Fitting a helical minibinder to the sheet of ThiS

An exposed beta sheet poses an awkward chemical problem. Its backbone hydrogen bonds are largely spoken for, so a partner must find much of its grip by matching side chains and displacing water. The site here, on the thiamine biosynthesis protein ThiS from Pseudomonas, combined mostly nonpolar strands with their neighboring loops. All structures and binding effects below were computational estimates, untested by experiment.

The target sequence: MAVVHFPRQFMLYTDQHKTHEAEGLCVNDVLGNLTARFPALIGPVFSEDLHPLPFVGLFVNGMPVMSAQDRGRPLDSNAQLILINAVAGG

The starting minibinder, 91 residues long: HMSPAGRRLLARYKATIYILYRQADAAARRLGGRARRKARREVREFYDVIMANLNSVVTDEDLREAVLVVMLAIAKLRFMRQEIEKAVAAQ

The binder met ThiS with its second and third helices. From helix 2, Phe46 and Val49 rested on the target's Phe55, Val49 also touched Ala86 and Val87, and Asn53 hydrogen-bonded to the Ala86 backbone. From helix 3, Leu68, Met71 and Leu72 covered the strands around the target's Phe59, while Ala75, Lys76 and Phe79 gathered around its Met66. Each variant was made from the best design so far, the incumbent, and compared with it.

Phe79→Ala, in helix 3, sharply decreased predicted affinity. The phenyl ring had lain against the target's loop residues Met66 and Ser67, and with only a methyl group there, the binder could not be placed reliably. The ring probably supplied packing surface that alanine could not replace.

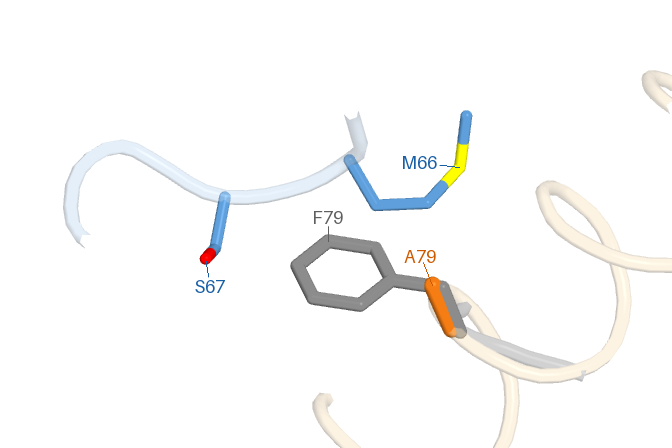
Phe79→Ala overlaid on the earlier pose beside target Met66 and Ser67, with the old side chain gray, the new one orange and target residues blue. In every panel, a dashed line is a polar contact in that particular model; the text follows the consensus of the predictions, so the two can differ.

Predicted affinity also decreased with Leu68→Val in the same helix. Leucine had spanned the target's strand residues Phe59 and Ile84, whereas valine, one carbon shorter, reached only Ile84. Both are hydrophobic, so the loss of reach was the likely cause.

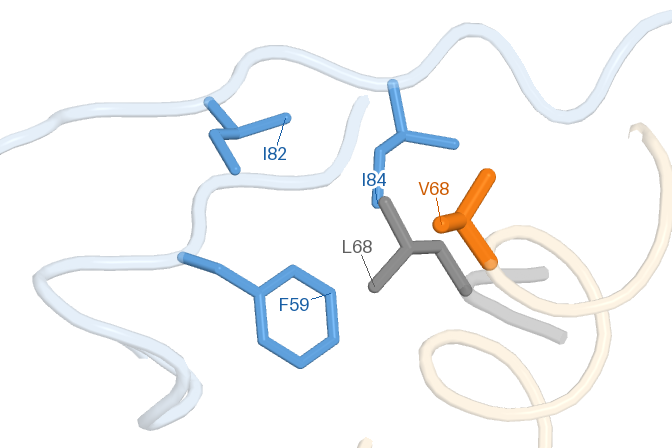
Leu68→Val with target Phe59, Ile82 and Ile84.

In helix 2, Asn53→Met brought a large decrease in predicted affinity. The asparagine amide had hydrogen-bonded to the backbone of the target's Ala86, and the methionine variant had no dependable bound arrangement. Loops often leave backbone groups available for pairing, and a thioether is a poor substitute for an amide in that role.

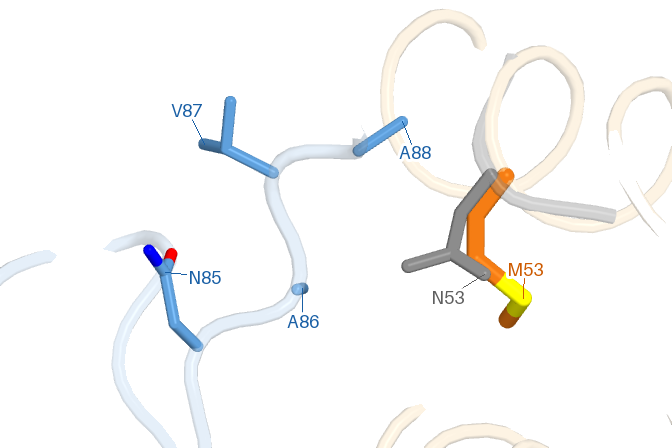
Asn53→Met overlaid on the earlier pose, with target Asn85, Ala86, Val87 and Ala88.

Phe79→Tyr increased predicted affinity, and this variant became the incumbent. Tyrosine lay against the target's Met66 and Ser67 just as phenylalanine had. Its hydroxyl may have suited the partly polar surroundings of the serine, but no new hydrogen bond appeared, and the contacts alone did not explain the gain.

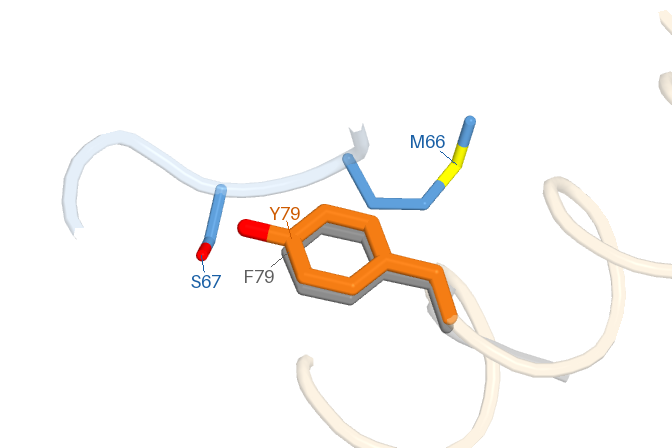
Phe79→Tyr with target Met66 and Ser67.

With Tyr79 carried forward, Val49→Thr in helix 2 decreased predicted affinity. Threonine kept valine's contacts with the target's Phe55 and Val87 but lost Ala86. The two side chains have nearly the same shape, which suggested a cost for putting a hydroxyl in place of a methyl among nonpolar neighbors.

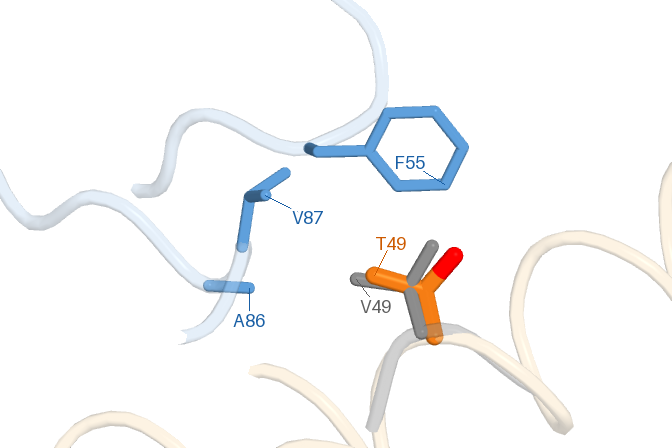
Val49→Thr with target Phe55, Ala86 and Val87.

A steep decrease in predicted affinity followed Leu72→Val in helix 3. Leucine had sat over the target's Gly57, Phe59 and Ile84, while the valine variant could not be positioned with confidence. Glycine has no side chain and leaves a low spot on a sheet, and valine was probably too short to reach into it.

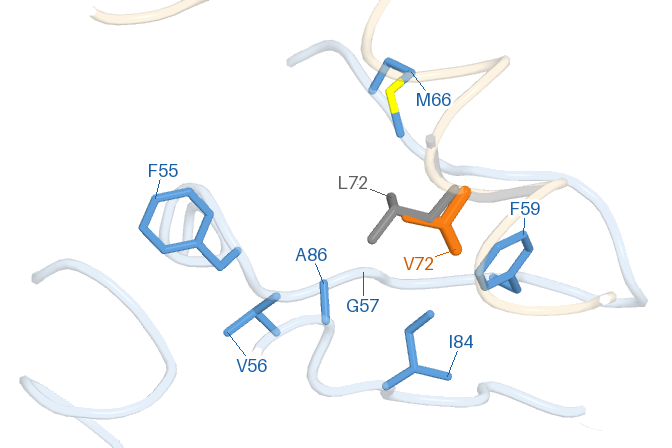
Leu72→Val overlaid on the earlier pose, with target residues including Gly57, Phe59 and Ile84.

Next door, Met71→Tyr greatly decreased predicted affinity. Methionine had leaned on the target's Phe59, and no convincing complex emerged with tyrosine. Pairing aromatic rings can be favorable, but a rigid ring may not have fitted where a flexible chain had.

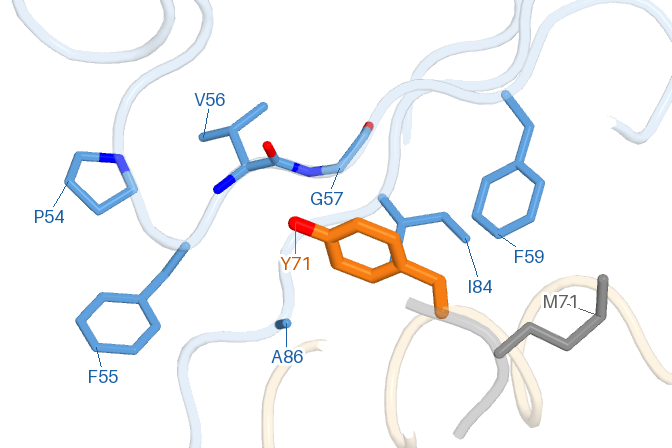
Met71→Tyr with target Phe59 and surrounding residues, including Gly57 and Ile84.

With Phe46→Thr in helix 2, predicted affinity decreased sharply. Phenylalanine had rested against the target's Phe55, which threonine only grazed, and the binder's Val49 also lost contact with the target's Ala86. A small polar residue apparently could not cover Phe55 as the ring had.

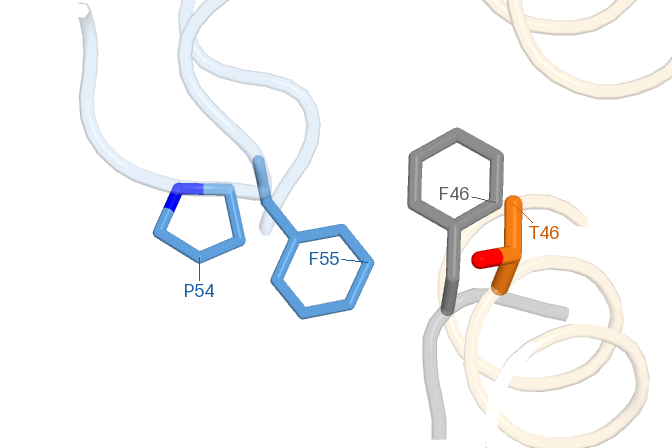
Phe46→Thr with target Pro54 and Phe55.

Leu72→Phe produced an increase in predicted affinity and joined Tyr79 in the new incumbent. The ring kept leucine's contacts with the target's Gly57, Phe59 and Ile84 and extended to Phe55, Val56, Met66 and Ala86. Elsewhere, the binder's Val69 gained a contact with Ala86 while Val49 lost one. A broad, flat side chain probably filled the space above the glycine more completely, tying the strands and flanking loops into one packed patch.

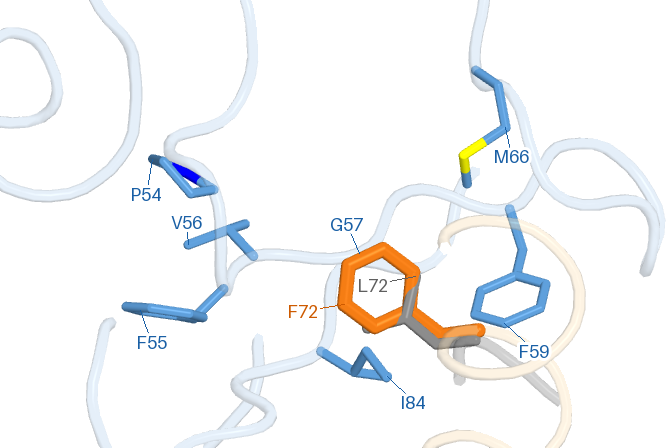
Leu72→Phe with target residues including Phe55, Val56, Gly57, Phe59, Met66 and Ile84.

Ile50→Trp, in helix 2, caused a large decrease in predicted affinity. Isoleucine had scarcely reached the target's Ala86, whereas tryptophan pressed against Phe55, Val56, Ile84 and Ala86 and hydrogen-bonded to the Pro54 backbone. The binder's Asn53 also gained packing against Ala86, and its Phe72 against Pro64. However, binder residues Phe46, Val49 and Val69 lost their respective contacts with Phe55, Val87 and Ala86. The bulky indole seemed to make room for itself by displacing interactions worth more than those it added.

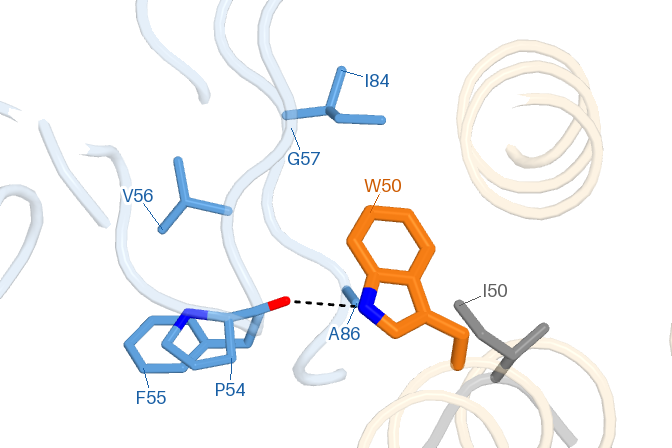
Ile50→Trp with target Pro54, Phe55, Val56, Gly57, Ile84 and Ala86.

Gln82→Arg in helix 3 left predicted affinity essentially unchanged, and the incumbent stayed. Neither side chain made a lasting contact with ThiS, so the added positive charge presumably had no partner there.

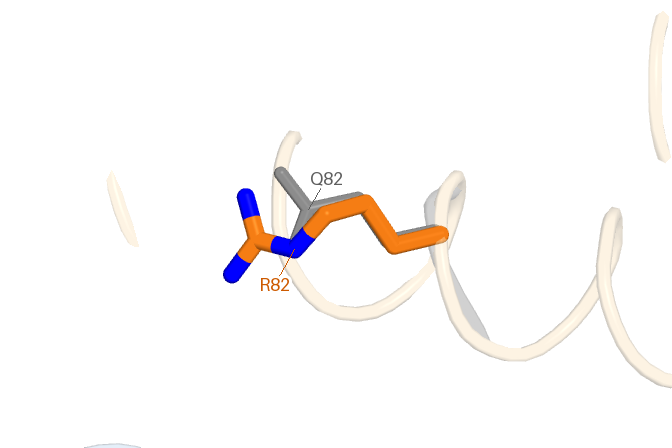
Gln82→Arg, with no target residue near enough to be drawn.

After Leu68→Met, predicted affinity held about level, and leucine was retained. Methionine kept the contacts with the target's Phe59 and Ile84 and added Ile82. Taken with the valine result, this suggested that reaching Phe59 mattered, while the extra contact brought little or was offset by the cost of ordering a more flexible chain.

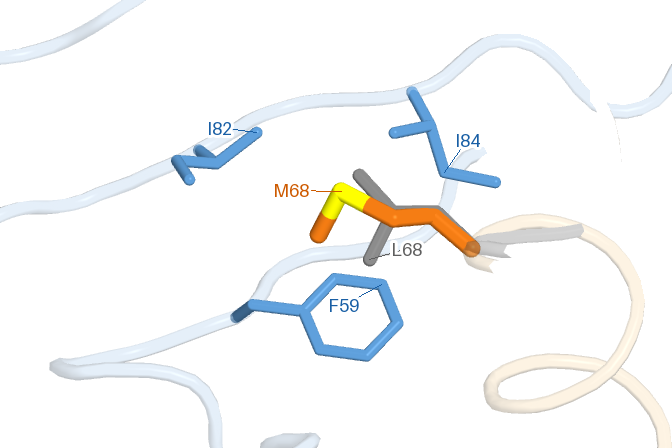
Leu68→Met with target Phe59, Ile82 and Ile84.

Phe72→Thr decreased predicted affinity by a wide margin. The ring had covered the patch around the target's Gly57, and without it the binder found no reliable placement. Threonine, like valine, is short and branches close to the backbone, so it probably left that space empty while also suiting the helix less well.

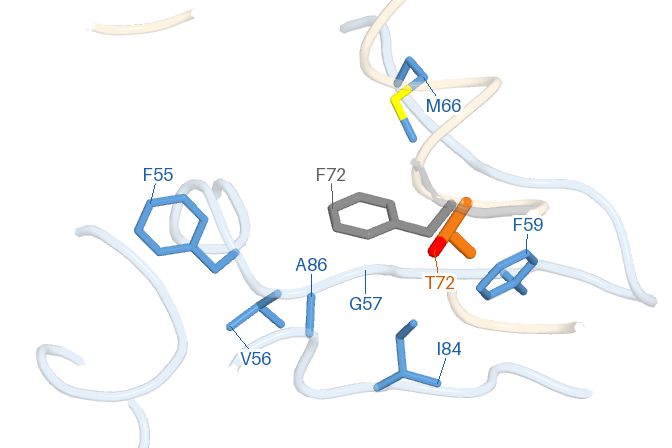
Phe72→Thr overlaid on the earlier pose, with target residues including Phe55, Gly57, Phe59, Met66 and Ile84.

Phe46→Tyr made little difference to predicted affinity and was not kept. Tyrosine preserved the contact with the target's Phe55. Around it, the binder's Val49 regained Ala86, its Met71 lost Phe59, and its Phe72 exchanged Phe55 and Val56 for Leu58 and Pro64. These shifts may have balanced out, and the contrast with threonine pointed to the ring as the useful feature at position 46.

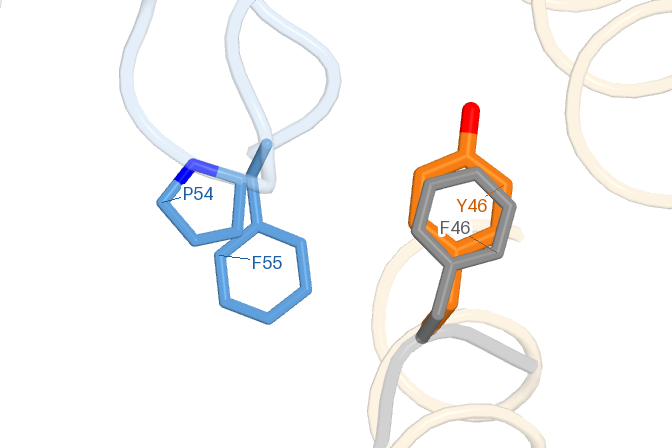
Phe46→Tyr with target Pro54 and Phe55.

For Ala75→Leu in helix 3, predicted affinity decreased greatly. Alanine had tucked against the target's Pro64 and Met66. Leucine kept Pro64 but traded Met66 for Phe59, and the binder's Leu68 and Met71 both lost their hold on that ring. The helix probably ran too close to the target here to accept a larger side chain without disturbing its neighbors.

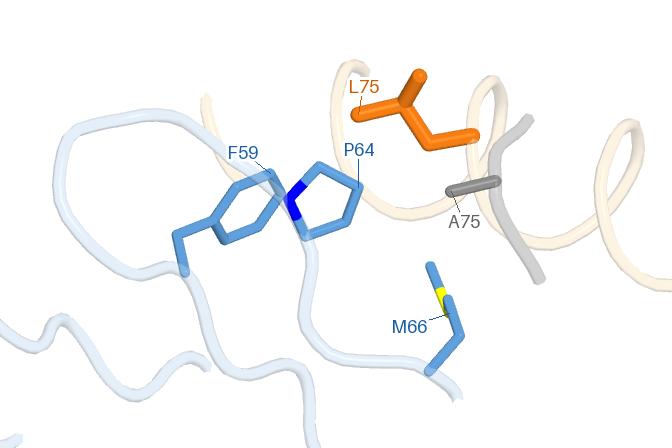
Ala75→Leu with target Phe59, Pro64 and Met66.

Asn53→Trp led to a large decrease in predicted affinity. The hydrogen bond to the target's Ala86 backbone gave way to packing against Ala88, and the binder's Val69 lost touch with Ala86. As with methionine, a larger and greasier side chain seemed unable to make up for a well-placed amide.

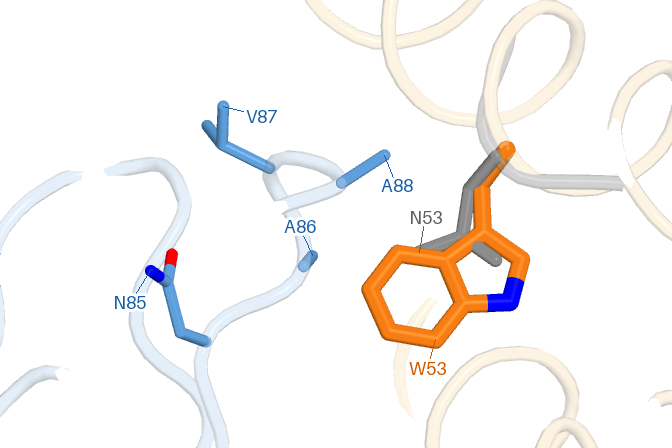
Asn53→Trp with target Asn85, Ala86, Val87 and Ala88.

The best design overall carried Phe79→Tyr and Leu72→Phe. Its predicted affinity was far higher than that of the starting binder, and its interface was modeled with confidence.

The final sequence: HMSPAGRRLLARYKATIYILYRQADAAARRLGGRARRKARREVREFYDVIMANLNSVVTDEDLREAVLVVMFAIAKLRYMRQEIEKAVAAQ

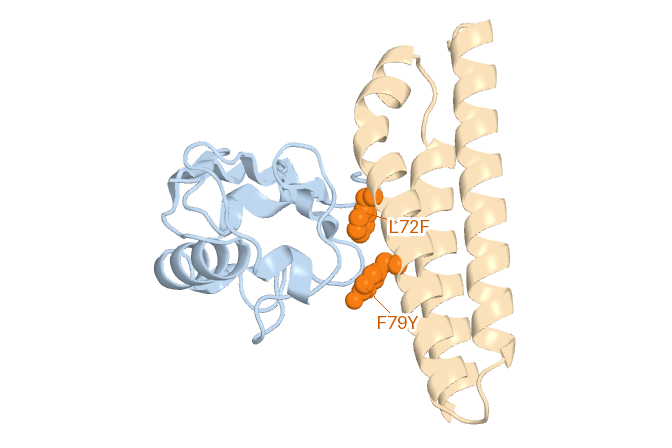
The whole final complex, with the target pale blue, the binder pale orange and the side chains that differ from the start shown as orange spheres.

The predictions favored a binder centered on a broad aromatic side chain at position 72, over the target's Gly57 and between its hydrophobic neighbors. They also favored rings on either side: phenylalanine or tyrosine at 46 against the target's Phe55, and preferably tyrosine at 79 against its Met66 and Ser67. Supporting packing came from leucine or methionine at 68, methionine at 71, valine at 49 and a small alanine at 75. Asn53 supplied a hydrogen bond to the target's Ala86 backbone, and Lys76 supplied one to Pro54, although that lysine was never varied.

The changes to avoid, by these predictions, were shortening the side chains at binder positions 46, 68, 72 and 79, making 49 polar, replacing the amide at 53 with a hydrophobic group, and adding bulk at 50, 71 or 75. Extra size was favored where the target appeared to have room for it and most of the surrounding contacts survived.